# Editing a nanobody against the phosphocarrier protein HPr

HPr is a small bacterial protein that relays phosphate during sugar uptake. The site considered here spans two helical stretches and their neighboring loops.

Target sequence: MGVGSVERAITVAATAGLHARPAAEFVRLASAHPGAVEVRAEGRPPVDGASILGLMTLDVDRGETIVVAVDGPEAEALLDRLEAILDPG

Starting nanobody: EVQLVESGGGVVQPGGSLRLSCAASGSIFSIDFMAWYRQAPGKQRELVALIESDGDSYSADSVKGRFTISRVNAKDTVYLQMNSLRPEDTALYYCYMFERDEEGMGDYWGQGTLVTVSS

Computed backbone of the complex, before any changes:
Amino acid sequence: MGVGSVERAITVAATAGLHARPAAEFVRLASAHPGAVEVRAEGRPPVDGASILGLMTLDVDRGETIVVAVDGPEAEALLDRLEAILDPG
Amino acid sequence: EVQLVESGGGVVQPGGSLRLSCAASGSIFSIDFMAWYRQAPGKQRELVALIESDGDSYSADSVKGRFTISRVNAKDTVYLQMNSLRPEDTALYYCYMFERDEEGMGDYWGQGTLVTVSS
């Protein structure tokens, strides 16, 4: 049971999906976070959000929804930043 | 600023082999990872293989066991060894590089090298 865990469903709107630059930027933020970041997509096992290999293997395309779970301090602020990467507007 | 140049593409028969090369040049800070993507006619671009700075690598399920990504230490060059090629491997293959340091990041794509597998 994660202490202070916060989850958010994010629809990936970035043209490249969860690949290339969006995935690399995601990993950079997740790697800098002191707590765990977990990502899961429907029908796939969860992966470490700080693992570029993990994220790429989810094979998430534009328009799909993922769930990001963040443990640790400032979890909601991190989720805001991660969402901005995946849904840049 | 950074340029990626792919080479090694061509026409081969099913069951054949090719080795793609991607050389990076320019002002490079620190490579985070390099990857190969491909795009076949009528399909979306897909990740084929990726190698991280520490040497950890990934190959997509569609090519696992047949394609191997590797890189030369101390050089910004990545290779894709393609064995047991099939007609469905026909595609334009792109090299991708992501670099980052504490202050910034950059990503770069090559122009692509064509691989045609025909009977």
């Amino acid at each position: 049971m994660g202490v202070g865990s916060v989850e958010r469903a994010i629809t990936v709107a970035a043209t490249a999906g969860l690949h290339a630059r969006p995935a690399a930027e995601f990993v950079r933020l997740a790697s800098a976070h002191p707590g765990a970041v977990e990502v899961r997509a429907e029908g796939r096992p969860p992966v470490d959000g700080a693992s570029i290999l993990g994220l790429m293997t989810l094979d998430v395309d534009r328009g799909e929804t993922i769930v990001v779970a963040v443990d640790g301090p400032e979890a909601e602020a991190l989720l805001d930043r991660l969402e901005a990467i995946l849904d840049p507007g | 600023e950074v340029q990626l140049v792919e080479s090694g593409g061509g026409v081969v028969q099913p069951g054949g082999s090719l080795r793609l090369s991607c050389a990076a040049s320019g002002s490079i800070f620190s490579i985070d990872f390099m990857a190969w993507y491909r795009q076949a006619p009528g399909k979306q671009r897909e990740l084929v293989a990726l190698i991280e700075s520490d040497g950890d690598s990934y190959s997509a399920d569609s090519v696992k066991g047949r394609f191997t990504i590797s890189r030369v230490n101390a050089k910004d060059t990545v290779y894709l060894q393609m064995n047991s090629l099939r007609p469905e491997d026909t595609a334009l293959y792109y090299c991708y590089m992501f670099e980052r340091d504490e202050e910034g990041m950059g990503d770069y794509w090559g122009q692509g090298t064509l691989v045609t597998v025909s009977s």

Numbering runs sequentially along each chain, without an antibody scheme. Structures and binding outcomes are all computed predictions, not measurements.

Initially, the nanobody's Phe33, Leu47 and Leu50 cover HPr Met56, while its CDR3 lies along HPr Ala20 to Arg28. Each step edits the parent sequence, meaning the best nanobody so far.

## Step 1: E52D+Y96I

Judged against the parent sequence, E52D+Y96I confers diminished predicted binding and is discarded. In CDR2, Asp shortens a side chain resting on HPr Ile52. In CDR3, Ile lacks the hydroxyl that Tyr96, beside HPr Ala20, offers to the target's Arg21 backbone. No reliable pose emerges to separate these effects.

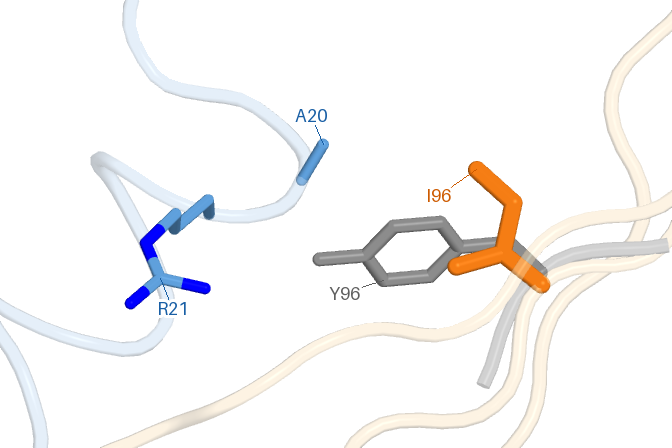
Y96I overlaid on the earlier pose near HPr Ala20 and Arg21, with the old side chain gray, the new orange and target residues blue. Dashes in these pictures mark polar contacts in a single prediction; the text follows the consensus of the predictions, so the two can differ.

## Step 2: Y58S+R100W+D107Y

In the Y58S+R100W+D107Y variant, modelled binding is weaker, so the parent sequence stays. The edits remove a CDR2 ring from HPr Leu53 and Thr57, put a bulky ring near HPr Arg28, and neutralize the salt-bridge partner of HPr Arg21. With the pose uncertain, any could be responsible.

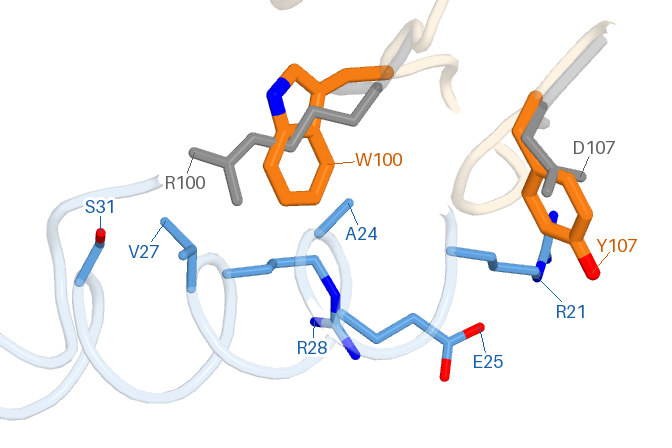
R100W and D107Y overlaid on the earlier pose near HPr Arg21, Ala24 and Arg28.

## Step 3: Y58N+F98L+D107A

Given Y58N+F98L+D107A, the nanobody is predicted to bind worse, and the edits are dropped. All three shrink contacting side chains, including Phe98 against HPr Ala24. Lost packing or lost charge could explain this, though no dependable complex is available to check.

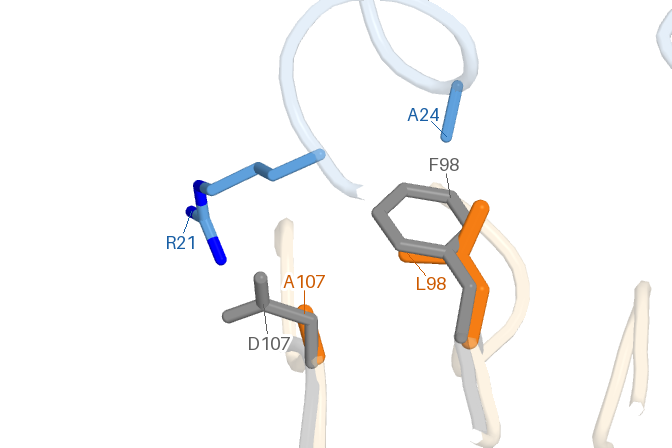
F98L and D107A overlaid on the earlier pose near HPr Arg21 and Ala24.

## Step 4: L50I+Y58I+Y96T

Upon L50I+Y58I+Y96T, the complex is predicted to form less readily, leaving the parent sequence unchanged. Each new residue branches close to the backbone and may fit poorly where Leu50 meets HPr Met56 or where the tyrosines lay. Their placement is unresolved.

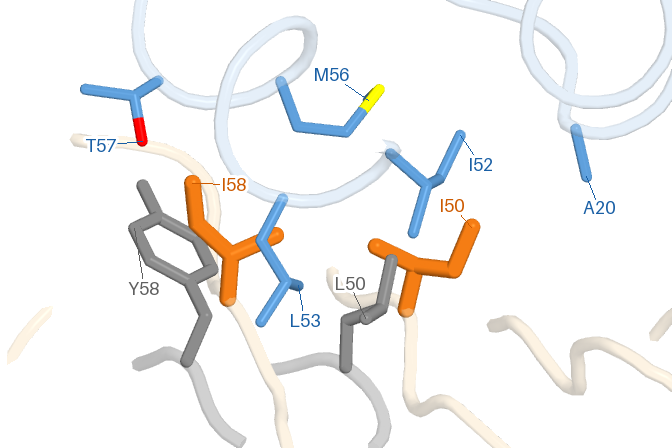
Y58I and L50I near HPr Leu53, Met56 and Thr57.

## Step 5: L50M+Y58L

For L50M+Y58L, predicted affinity declines, and neither edit is kept. Both positions remain nonpolar, so hydrophobicity alone seems insufficient opposite HPr Leu53, Met56 and Thr57. The model gives no trustworthy contacts.

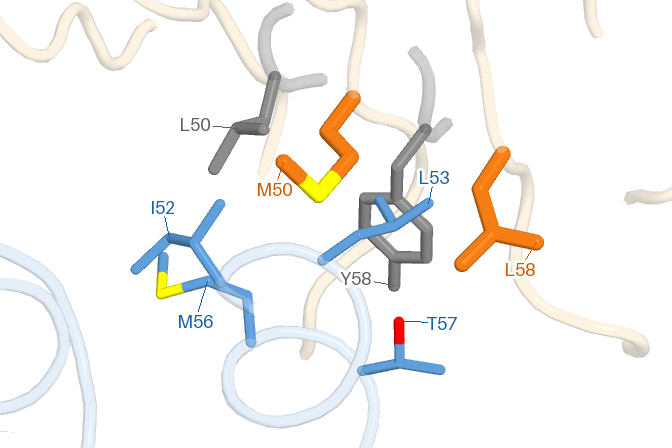
Y58L and L50M near HPr Ile52, Leu53, Met56 and Thr57.

## Step 6: M105K

Relative to the parent sequence, M105K confers diminished predicted binding and is set aside. Met105 in CDR3 lies against HPr Glu25 and Arg28. Lysine might pair with the glutamate, but repulsion from the arginine or lost nonpolar contact may outweigh that; the pose is too uncertain to tell.

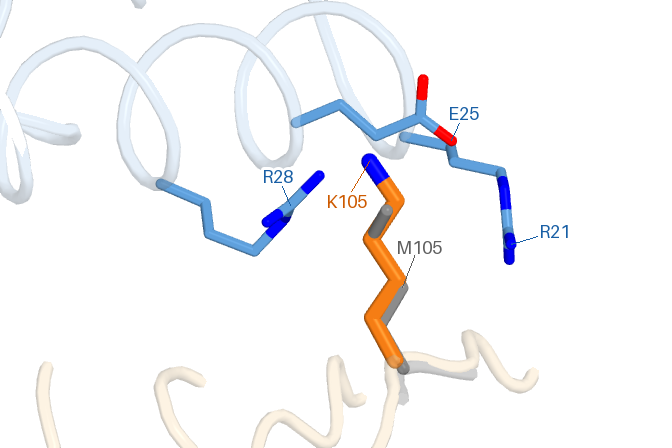
M105K overlaid on the earlier pose near HPr Arg21, Glu25 and Arg28.

## Step 7: F33V+F98M+R100F

In the F33V+F98M+R100F variant, modelled binding is about as strong as in the parent sequence, which stays. The nanobody gives up rings against HPr Ile52, Met56 and Ala24 and adds one near HPr Arg28. The effects might cancel, but no credible pose shows this.

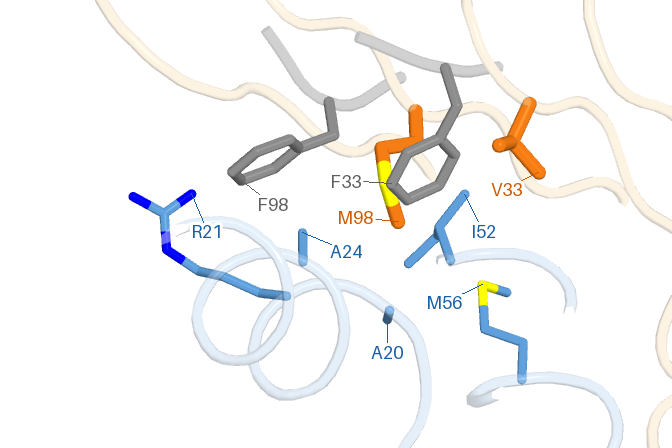
F98M and F33V near HPr Ala24, Ile52 and Met56.

## Step 8: F33Y+G106Q

With F33Y+G106Q, the nanobody is expected to bind worse, so neither edit advances. One adds a hydroxyl to the CDR1 ring facing nonpolar HPr Ile52 and Met56; the other replaces a flexible glycine near HPr Arg21. Without a settled pose, the cause is unclear.

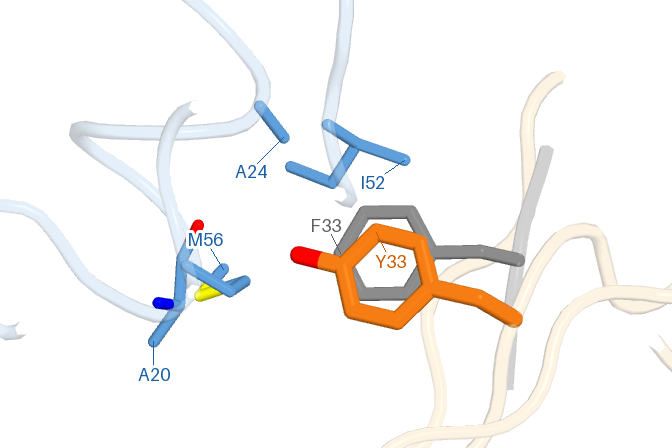
F33Y near HPr Ala20, Ala24, Ile52 and Met56.

## Step 9: Y58L+Y96L+F98Y

Upon Y58L+Y96L+F98Y, the modelled complex forms less readily, and the parent sequence stands. Leucines replace the tyrosines facing HPr Leu53 and Ala20, while the ring on HPr Ala24 gains a hydroxyl. Lost aromatic surface may matter, but the docking is again unreliable.

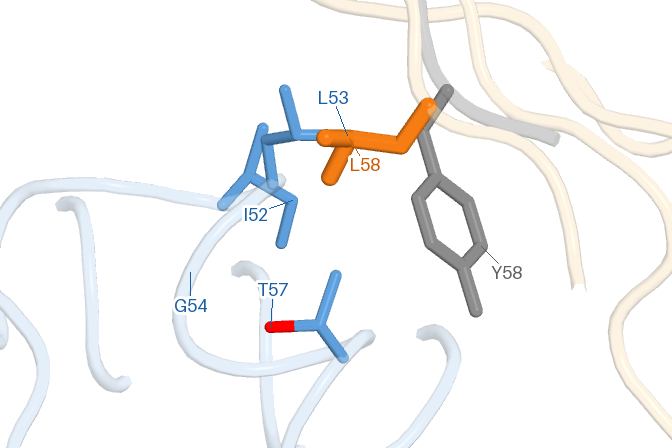
Y58L overlaid on the earlier pose near HPr Leu53 and Thr57.

## Step 10: E52T

For E52T, predicted affinity improves, giving a new parent sequence. Glu52 pressed against HPr Ile52, whereas threonine only grazes that residue and HPr Leu53. The benefit plausibly comes from removing a charge from a nonpolar patch. The nanobody's framework Tyr37 also gains a hydrogen bond to HPr His19.

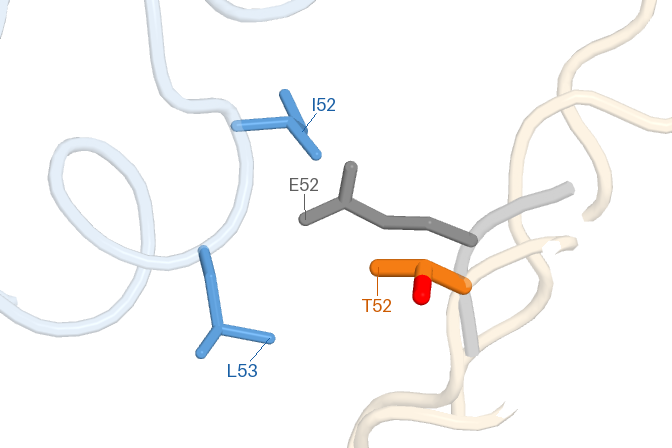
E52T near HPr Ile52 and Leu53.

## Step 11: F33W+L50M+D56V

Compared with the parent sequence, F33W+L50M+D56V confers essentially no change in predicted binding and is not adopted. In CDR2, Met50 adds contact with HPr Ile52 and Val56 settles on HPr Leu53. However, Trp33 loses touch with HPr Ala24, and Tyr37 loses its bond to HPr His19, perhaps offsetting those gains.

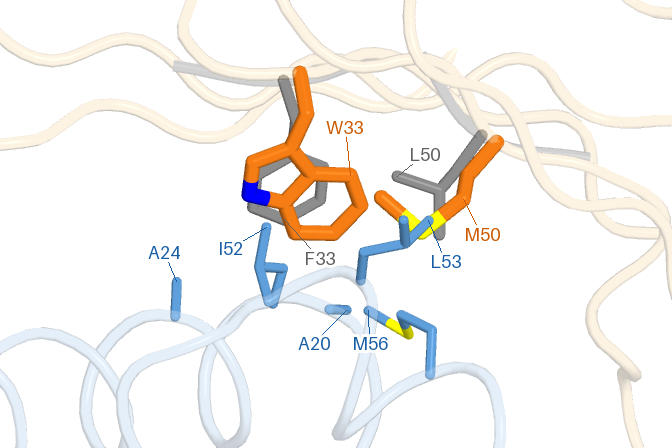
F33W and L50M near HPr Ala24, Ile52, Leu53 and Met56.

## Step 12: Y96M+M105Q+G106W

In the Y96M+M105Q+G106W variant, modelled binding is far weaker, and the parent sequence is retained. Position 96 loses its hydroxyl, position 105 turns polar against HPr Glu25 and Arg28, and tryptophan may crowd CDR3 near HPr Arg21. No convincing pose identifies the cause.

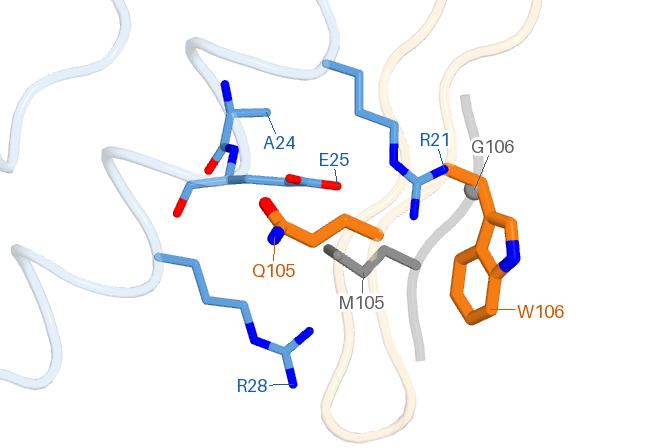
M105Q and G106W overlaid on the earlier pose near HPr Arg21, Glu25 and Arg28.

## Step 13: F98Y+G106H

Given F98Y+G106H, the nanobody is predicted to bind about as well as before, so the parent sequence remains. Tyr98 rests on HPr Ala24 as phenylalanine did, and His106, like glycine, only brushes HPr Arg21. The added polar groups find no new partners.

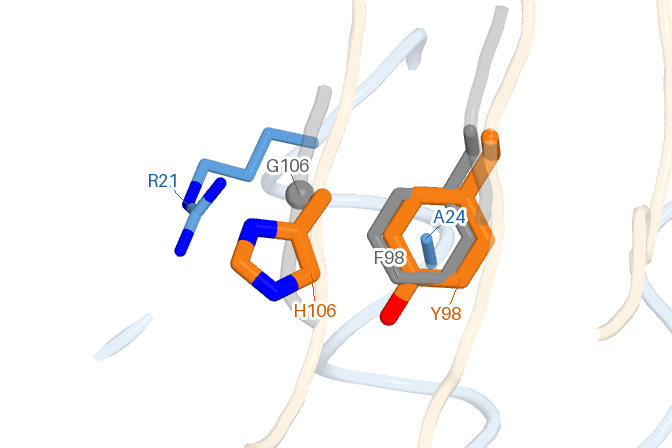
F98Y and G106H near HPr Arg21 and Ala24.

## Step 14: Y58R+G106S

Upon Y58R+G106S, the complex is predicted to form more readily, and both edits enter the parent sequence. Tyr58 had by now packed only on HPr Thr57; arginine's long stem also covers HPr Leu53. The nanobody's Leu47, Leu50 and Thr52 gain contacts on the same helix. Ser106 remains peripheral, so the contacts point toward Arg58, though it is not tested alone.

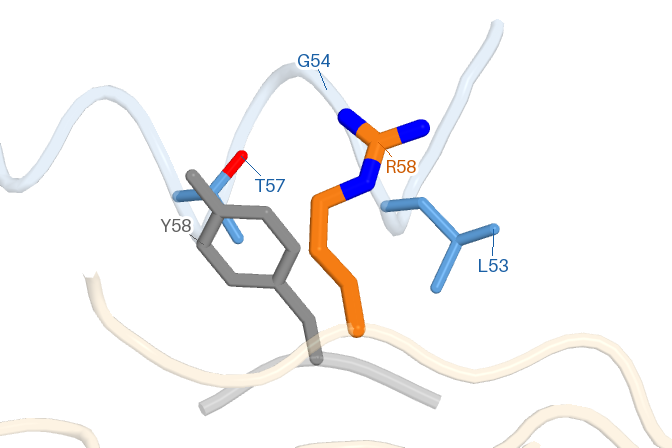
Y58R near HPr Leu53, Gly54 and Thr57.

## Step 15: Y96M+F98V+R100E

For Y96M+F98V+R100E, predicted affinity improves, and all three carry forward. Glu100 forms a salt bridge with HPr Arg28, replacing a like charge. Met96 stays on HPr Ala20, and the smaller Val98 shifts there from HPr Ala24. Framework Arg45 now bonds to the target's Ala16 backbone and pairs with its Asp61.

The predicted gain comes despite losing several polar links, including Tyr96's hydrogen bond and Asp107's salt bridge to HPr Arg21. Y96M also appeared in step 12, so its companions evidently matter.

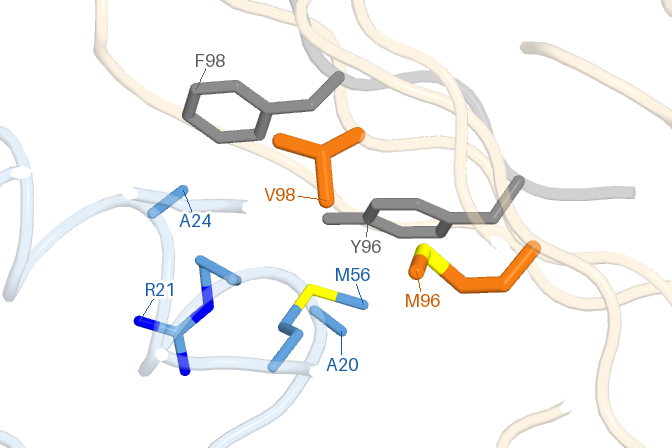
Y96M and F98V near HPr Ala20, Arg21 and Ala24.

## Step 16: D107L

Judged against the parent sequence, D107L confers greatly diminished predicted binding and is discarded. Leucine still touches HPr Ala20 and Arg21, but its side chain cannot make aspartate's hydrogen bond to the Arg21 backbone. Framework Arg45 also loses its links to HPr Ala16 and Asp61. Despite new contacts from the nanobody's Tyr37 and Arg58, the result suggests that Asp107 helps position the interface.

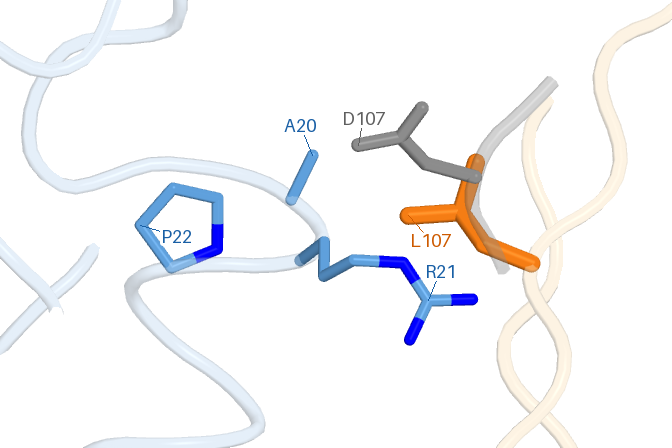
D107L near HPr Ala20, Arg21 and Pro22.

## Step 17: S30N+D54S+M105F

In the S30N+D54S+M105F variant, modelled binding is stronger, making it the parent sequence. Nanobody positions 30 and 54 make no lasting target contact. Phe105 meets the same HPr residues as methionine (Arg21, Ala24, Glu25 and Arg28), but its flat ring may suit their hydrocarbon portions better. Framework Leu47 also reaches HPr Asp59. The edits' individual shares are unknown.

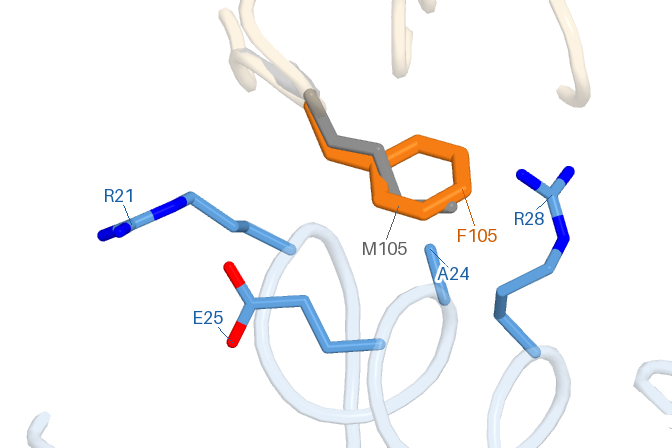
M105F near HPr Arg21, Ala24, Glu25 and Arg28.

## Step 18: S106R

With S106R, the nanobody is expected to bind about equally well, so serine stays. Serine had no steady target contact, and arginine merely skims HPr Arg21, while Leu47 loses contact with HPr Asp59. The side chain at 106 appears to contribute little here.

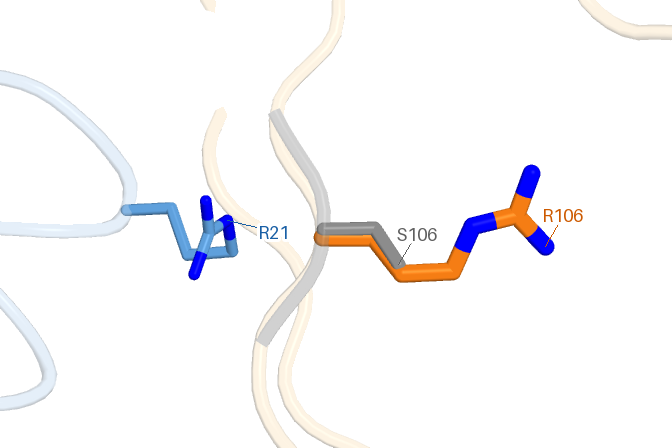
S106R near HPr Arg21.

## Step 19: D56E+E100D

Upon D56E+E100D, the modelled complex forms about as readily, and the parent sequence is kept. The longer Glu56 reaches HPr Leu53 without evident benefit. Asp100 preserves the salt bridge to HPr Arg28, suggesting that charge matters more than length.

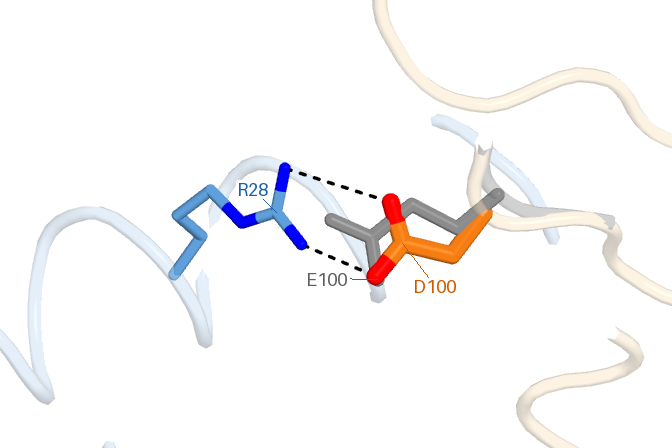
E100D near HPr Arg28.

## The resulting design

The best design comes from step 17 and carries S30N+E52T+D54S+Y58R+Y96M+F98V+R100E+M105F+G106S. It is predicted to bind far better than the starting nanobody, with a confidently modelled interface.

Final nanobody: EVQLVESGGGVVQPGGSLRLSCAASGSIFNIDFMAWYRQAPGKQRELVALITSSGDSRSADSVKGRFTISRVNAKDTVYLQMNSLRPEDTALYYCMMVEEDEEGFSDYWGQGTLVTVSS

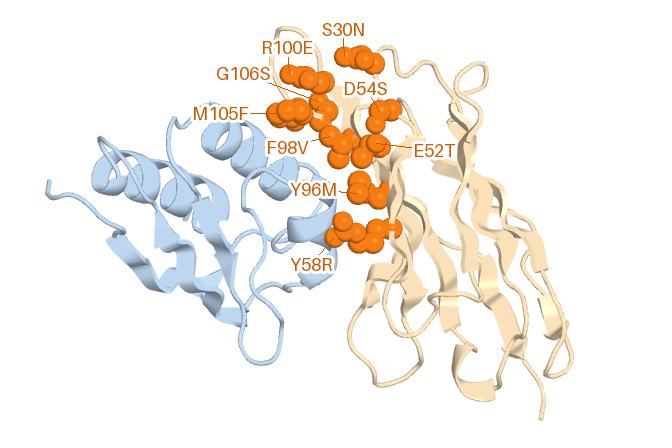
The final complex, with HPr pale blue, the nanobody pale orange and side chains that differ from the start as orange spheres.

## What HPr wants from a binder

The predictions favor largely nonpolar cover for HPr Ile52, Leu53, Met56 and Thr57, supplied by the nanobody's Phe33, Leu47, Leu50, a small neutral Thr52 and the stem of Arg58. HPr Ala20 likewise suits hydrophobic neighbors: Met96, Val98 and framework Trp109.

Along the target's Arg21 to Arg28 stretch, the models favor a hydrophobic residue such as phenylalanine at binder position 105, either acid at 100, and aspartate at 107. Framework Tyr37 and Arg45 hydrogen-bond to HPr His19, and Arg45 also pairs with HPr Asp61.

The single edits argue against glutamate at binder position 52, lysine at 105 and leucine at 107. Smaller replacements for Tyr58 appear only in combinations predicted to bind worse, which warrants caution. Extra contact from binder positions 56 and 106 brings no evident predicted gain.